Engineer: The target is SH3 domain-binding glutamic acid-rich-like protein, from Acanthomorphata: MVIKVYIASSSGSVAVKKHQQEVVGFLEANRISFQEVDITMLEEQRLWMYRNIPQDRQPEKGNPLPPQIFNEDHYCGDYEDFFQSKENNTVFAFLGLSSQTSVKDSES

The starting design is a 79-residue minibinder: SEEEERLEREYEEAIRRAEEVYERAKRKVERIGDEEKLKRLEELKKKAAKYIFPPYDEDLEESIRVLREITRELEALMQ

A model of the two together, with the target as the first chain:
């Protein structure tokens, strides 16, 4: 299982850059394995990201903005969803990781 | 509306065209190894990103115009 964070490495937005850094920094600080997927000037990666966000989670106006977080092909959420998972102490569940790490380790 | 839908389609096409031309320009400029053109390539990439990933508000007509100008500048790098 590979966590993928879609990012714009050459973002022109302070807000987008900050959100990307907060997500990546959190994953690094918690030693969560992940891969960055840069979509800047990369049509295939950008369009894949757009198409694989569920329709009911797409923004009402405009295009989805990075960062966008996936576990393999499964959509986890955007920055707001990630932030809420931190506030609720549910980040591993948000990333789809808790069923493999927490349950089996605590069985005994 | 019909006008908003047309502008959104035109915007996506301007992005795709810029991405396509950027990829071709990057391969060619890197093969040649021209440092001045490599620097310009990076500048154009950063400029384009401002219009592809805007934070909140979009002026689609301006974004389309700027992306098309960036595309022309990218094409010039391949000459």
């Amino acid at each position: 299982m590979v966590i993928k964070v879609y990012i714009a490495s050459s973002s022109g937005s302070v807000a987008v850059k900050k959100h990307q850094q907060e997500v990546v920094g959190f994953l690094e600080a918690n030693r969560i394995s992940f891969q960055e997927v840069d979509i800047t000037m990369l049509e295939e990666q950008r369009l894949w990201m757009y198409r694989n966000i569920p329709q009911d989670r797409q923004p009402e106006k405009g295009n989805p903005l990075p960062p966008q977080i996936f576990n393999e092909d499964h959509y986890c959420g955007d920055y707001e969803d990630f932030f809420q998972s931190k506030e609720n102490n549910t980040v591993f569940a948000f990333l789809g990781l808790s069923s493999q790490t927490s349950v089996k380790d605590s069985e005994s | 509306s019909e006008e908003e839908e047309r502008l959104e389609r035109e915007y996506e096409e301007a992005i795709r065209r810029a991405e396509e031309v950027y990829e071709r320009a990057k391969r060619k400029v890197e093969r040649i190894g021209d440092e001045e053109k490599l620097k310009r390539l990076e500048e154009l990439k950063k400029k384009a990103a401002k219009y592809i990933f805007p934070p909140y508000d979009e002026d689609l007509e301006e974004s389309i115009r700027v992306l098309r100008e960036i595309t022309r500048e990218l094409e010039a790098l391949m000459q």

Where do they meet?

Analyst: The binder's first helix lies against target M41, E43 and R46. Its second helix and the following loop meet the target loops around S10, G12 and T40. All structures and binding effects here are computed predictions rather than measurements. Each design is compared with the template, the best design so far.

Engineer: Is the predicted effect of binder mutation R16Y on affinity positive, negative, or null?

Analyst: Strongly negative. R16, in helix 1, rests against target E43 and forms a salt bridge with it. Tyrosine lacks that positive charge, a likely cause, though the variant has no reliable pose to inspect.

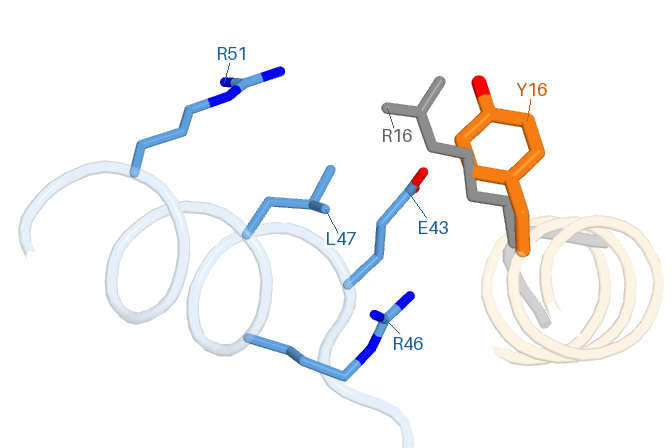
R16Y, with the old side chain gray, the new one orange, and target E43, R46, L47 and R51 blue. Dashes in these pictures mark polar contacts in a single prediction; only those that persist from model to model count as bonds in the text.

Engineer: Is the A18F variant a stronger predicted binder than the template?

Analyst: No, far weaker. A18, in helix 1, only grazes target M41. A phenyl ring may not fit there, but the variant cannot be placed with confidence.

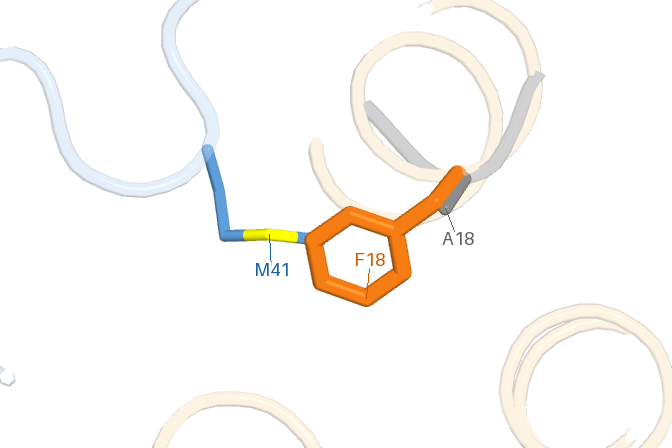
A18F laid onto the earlier design's pose, with target M41.

Engineer: Is E23I expected to hold the target more tightly?

Analyst: Seemingly not; its grip loosens greatly. E23, in helix 1, hardly meets target L42, and the variant's pose is uncertain, so the contacts leave this loss unexplained.

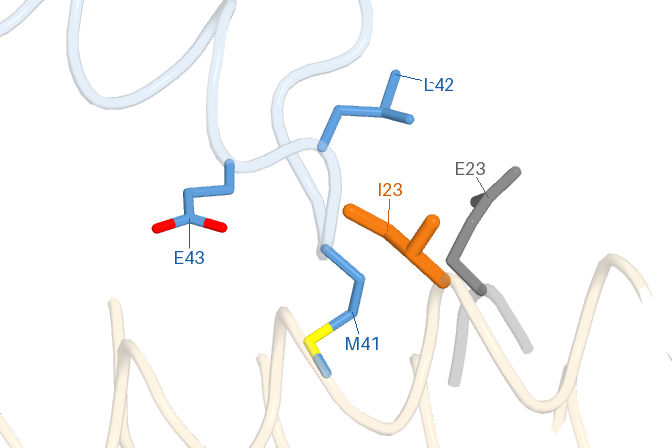
E23I with target M41, L42 and E43.

Engineer: What is the computed effect of E20R on affinity?

Analyst: Positive, and this design becomes the template. E20, in helix 1, has no stable target contact, whereas arginine lies against target E43 and forms a salt bridge. That acid probably welcomes another positive partner. Elsewhere, binder R16 no longer sits near the like charge of target R46, and binder F53 loses its contact with R46.

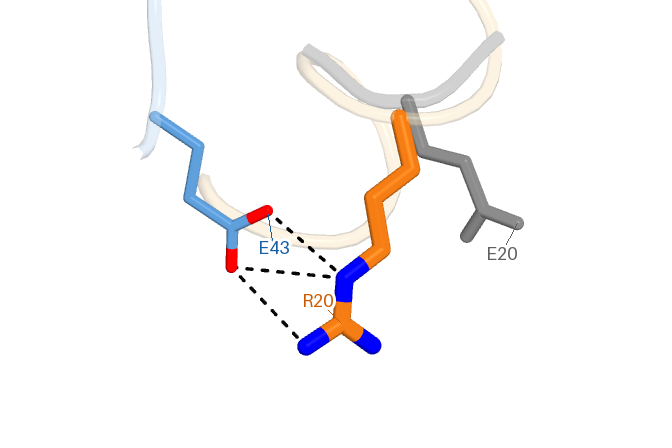
E20R with target E43.

Engineer: Is I15Q predicted to bind more strongly than this template?

Analyst: No, much more weakly. Both side chains lie against target R46 from helix 1, but with glutamine, binder E12 loses its salt bridge to R46 and binder K45 leaves target S10. Nonpolar isoleucine may hold the arginine's carbon chain in a better position.

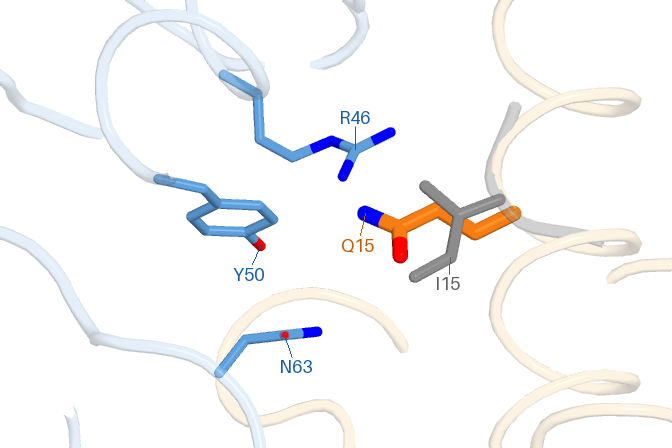
I15Q with target R46, Y50 and N63.

Engineer: Does P54R hold on more tightly in the predictions?

Analyst: Seemingly yes, so it joins E20R in the template. Proline and arginine both merely brush target L65 from the binder's loop, and the contacts don't account for the gain.

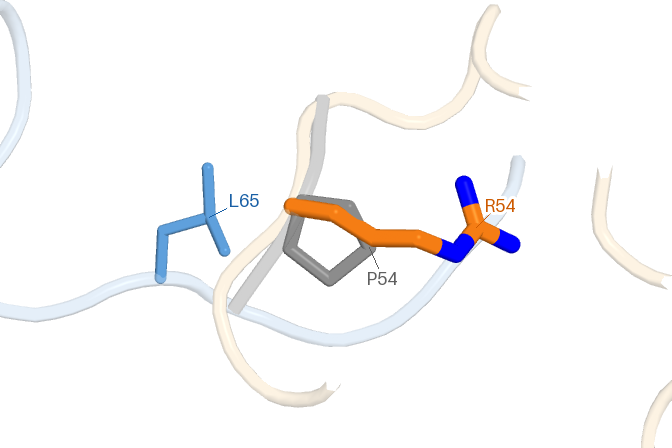
P54R with target L65.

Engineer: Is the modelled effect of E4I on affinity positive, negative, or null?

Analyst: About null, so the template stays. E4, early in helix 1, skims target K61, and isoleucine finds no lasting contact. So faint an interaction probably contributes little. Binder K50 also leaves target G12, without evident cost.

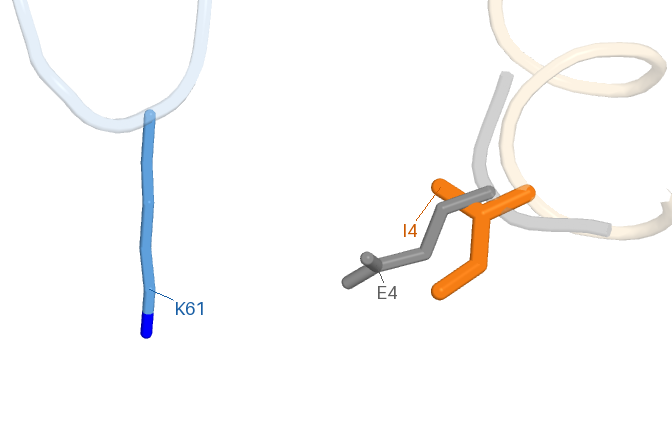
E4I with target K61.

Engineer: Is E42W a stronger predicted binder?

Analyst: No, roughly equivalent, and it isn't kept. Binder E42, in helix 2, only just reaches target S10, and tryptophan makes no steady contact. A large hydrophobic ring presumably adds little without a surface to cover.

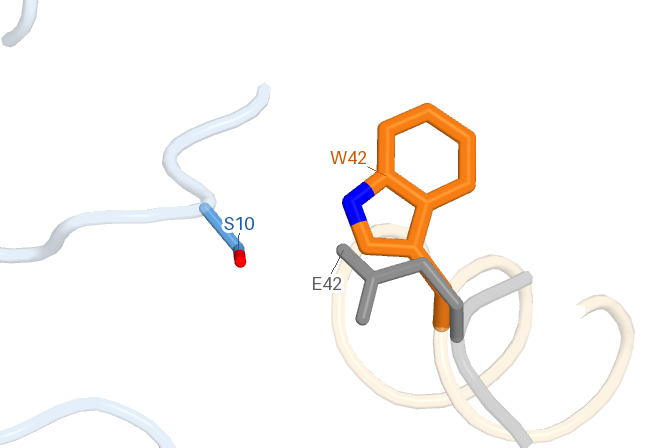
E42W with target S10.

Engineer: Is E4K expected to grip more tightly?

Analyst: Seemingly not; its grip stays similar, and E4 remains. Lysine gives up the faint contact with target K61 and settles on nothing else. With both isoleucine and a reversed charge tolerated, this position looks peripheral.

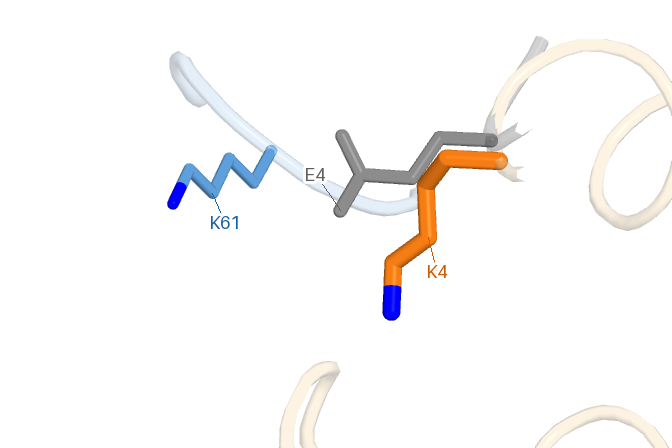
E4K with target K61.

Engineer: Which way does E12M move predicted affinity?

Analyst: Sharply down. E12, in helix 1, forms a salt bridge with target R46, while methionine rests on target Y50 instead. The new nonpolar contact apparently cannot replace the charge pair.

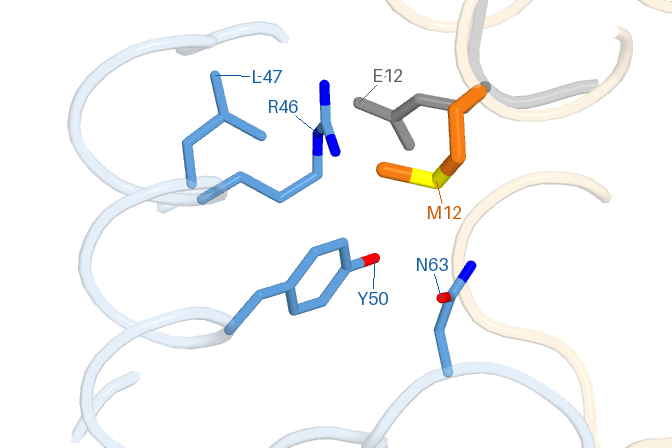
E12M with target R46, L47, Y50 and N63.

Engineer: Is A49Q computed to bind more strongly than the template?

Analyst: No, far more weakly. A49, in helix 2, sits against target S10. Glutamine keeps that contact, hydrogen-bonds to the S10 backbone and reaches target T40. However, binder F53 loses T40, and binder R16 ends up near the like charge of target R46. The longer side chain may disturb the surrounding fit by more than its hydrogen bond repays.

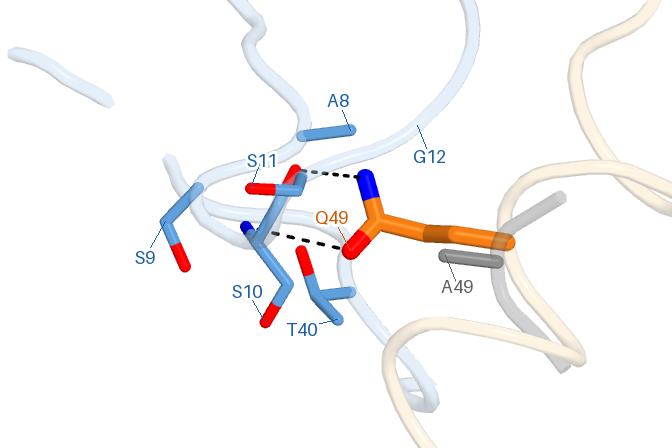
A49Q with target A8, S9, S10, S11, G12 and T40.

Engineer: Does A49G have a tighter modelled hold?

Analyst: Seemingly yes, and it enters the template. Glycine trades alanine's contact with target S10 for light touches on S10, S11, G12 and T40. Binder K45 loses S10, but binder K46 gains a backbone hydrogen bond to it, and binder K50 and F53 settle against S11. Removing the methyl group plausibly lets the target loop come closer, which also fits glutamine's result.

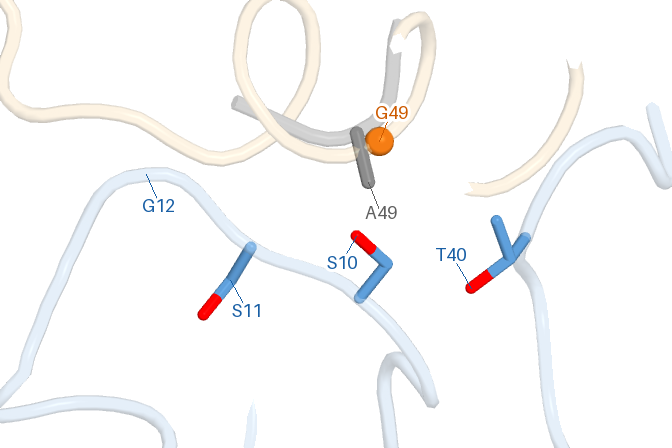
A49G with target S10, S11, G12 and T40.

Engineer: Is the predicted effect of L74Y on affinity positive, negative, or null?

Analyst: Heavily negative. Either residue scarcely reaches target M41 from helix 3, and binder P55 even gains a contact with target L65. The interface offers no clear explanation; tyrosine might upset packing among the binder's own helices.

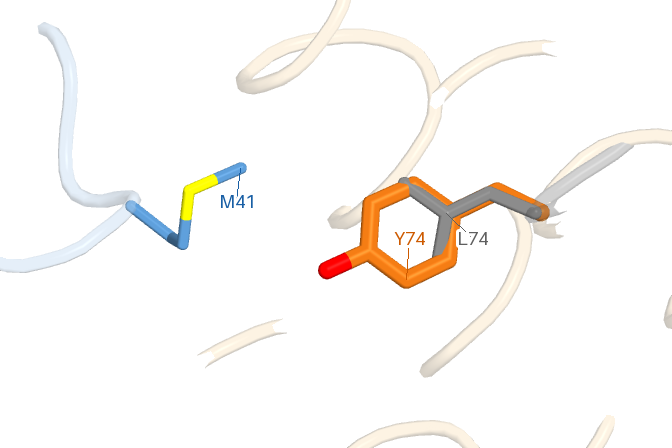
L74Y with target M41.

Engineer: Is the K45Y variant expected to be a stronger binder?

Analyst: No, much weaker. In the template, K45 of helix 2 forms a salt bridge with target D38 and lies along T40 and M41. Lysine's flexible carbon chain and charged tip seem suited to both jobs. Tyrosine is bulky and neutral, and the variant has no dependable pose.

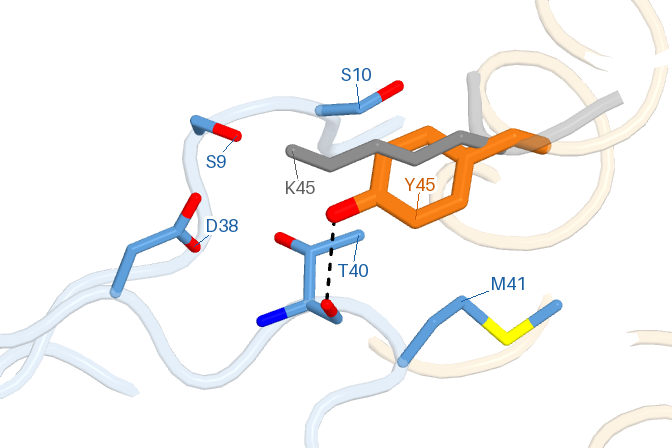
K45Y with target S9, S10, D38, T40 and M41.

Engineer: Is E19D predicted to hold on more tightly?

Analyst: Seemingly not; its grip slackens severely. E19, in helix 1, lies against target M41 and E43 and pairs with R46, despite E43's like charge. Aspartate keeps the charge but is one carbon shorter, so reach may matter, though its pose is unresolved.

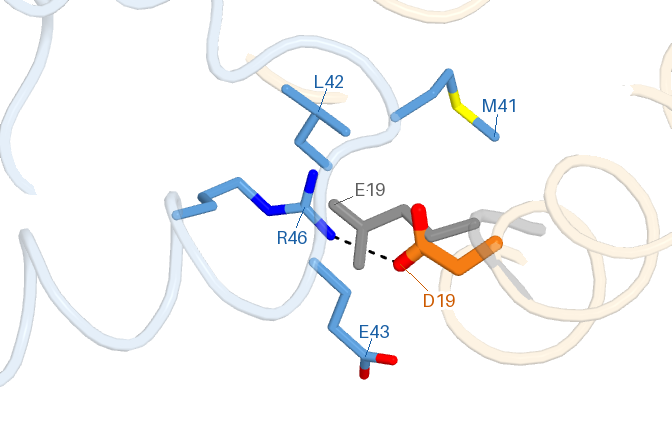
E19D with target M41, L42, E43 and R46.

Engineer: What effect does E19N have on computed affinity?

Analyst: A large negative one. Asparagine still meets target M41 and E43 but lacks the salt bridge to R46. Binder R16 also loses its bridge to E43, and binder R20 no longer rests against that residue. Together with aspartate, this suggests the position needs both length and negative charge.

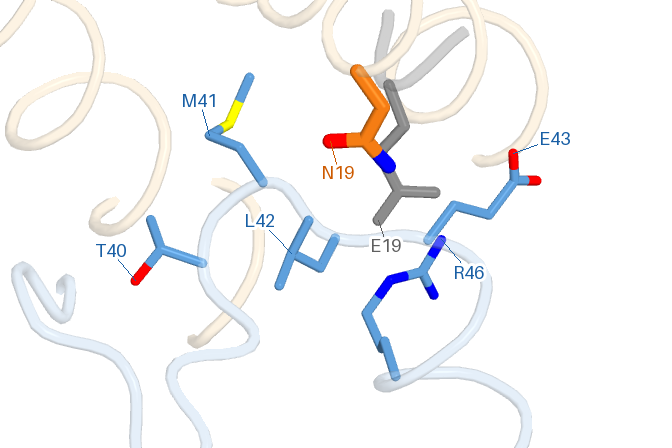
E19N with target T40, M41, L42, E43 and R46.

Engineer: Is R16D a stronger predicted binder than the template?

Analyst: No, far weaker. Aspartate gains a salt bridge with target R46, but replaces arginine's packing and pairing at target E43 with a nearby like charge. As with tyrosine, losing a positive partner for E43 is the likely cost.

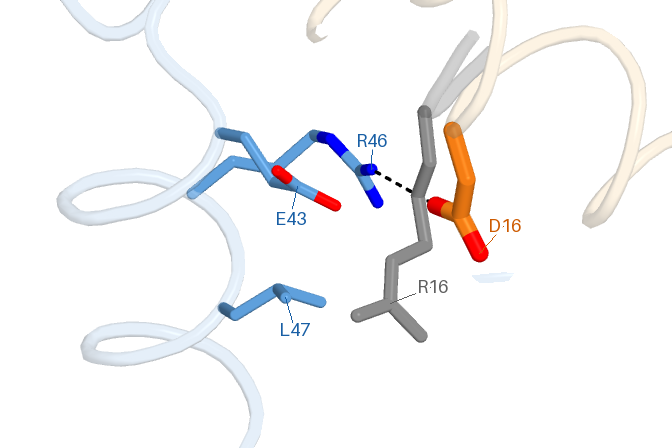
R16D with target E43, R46 and L47.

Engineer: Does R54N tighten the modelled grip?

Analyst: Seemingly not; it loosens greatly. R54 brushes target G12 and L65, and asparagine only L65. Binder K46 loses its hydrogen bond to target S10, K50 its contact with S11, and F53 its backbone hydrogen bond with G12. Arginine may indirectly support the fit against this loop, so its benefit probably goes beyond replacing proline.

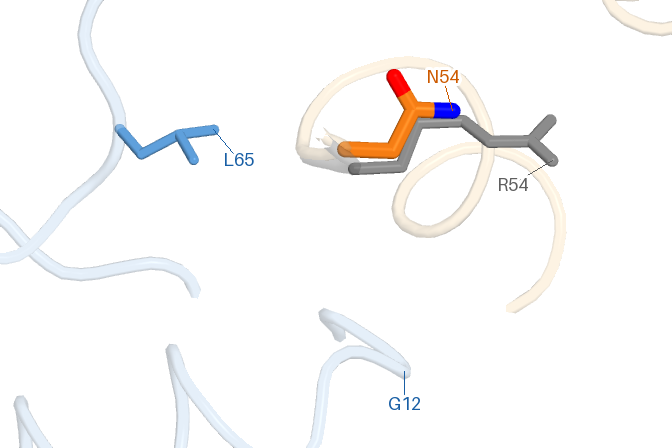
R54N with target G12 and L65.

Engineer: Which design comes out best overall?

Analyst: E20R+A49G+P54R, which is predicted to bind far better than the start and has a confidently modelled interface. Its sequence is: SEEEERLEREYEEAIRRAERVYERAKRKVERIGDEEKLKRLEELKKKAGKYIFRPYDEDLEESIRVLREITRELEALMQ

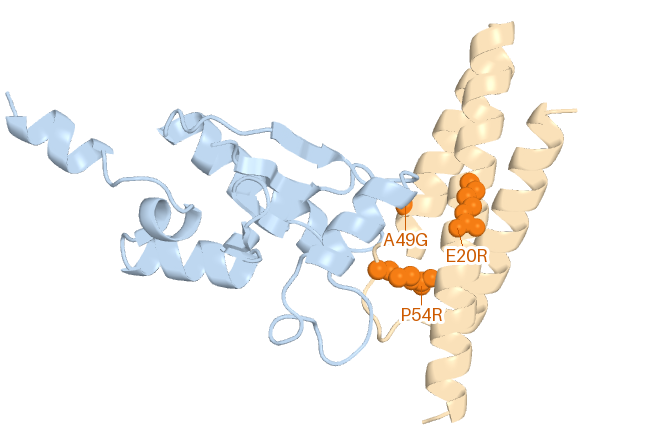
The final complex, with the target pale blue, the binder pale orange, and side chains that differ from the start as orange spheres.

Engineer: What does this target want from a binder?

Analyst: The predictions favor matched charges along helix 1: arginines at 16 and 20 for target E43, and glutamates at 12 and 19 for target R46, with nonpolar I15 against that same arginine. Binder Y22, K45 and A48 surround target M41, and the lysine also pairs with target D38.

At the target loop from S10 to G12, they favor glycine at binder position 49, with K46, K50 and F53 making the close contacts. Aromatic F53 also meets target A8, I39, T40, R46 and P66, while binder Y56 rests on target K61 and G62, although no mutation tests either. Arginine is preferred at 54 despite little direct contact.

They disfavor shortening or neutralizing binder E19, giving up the salt bridges at 12, 16 or 45, and adding bulk at 18, 49 or 74. Isoleucine at 23 is also best avoided, for unclear reasons, while the mutations tried at 4 and 42 make little predicted difference.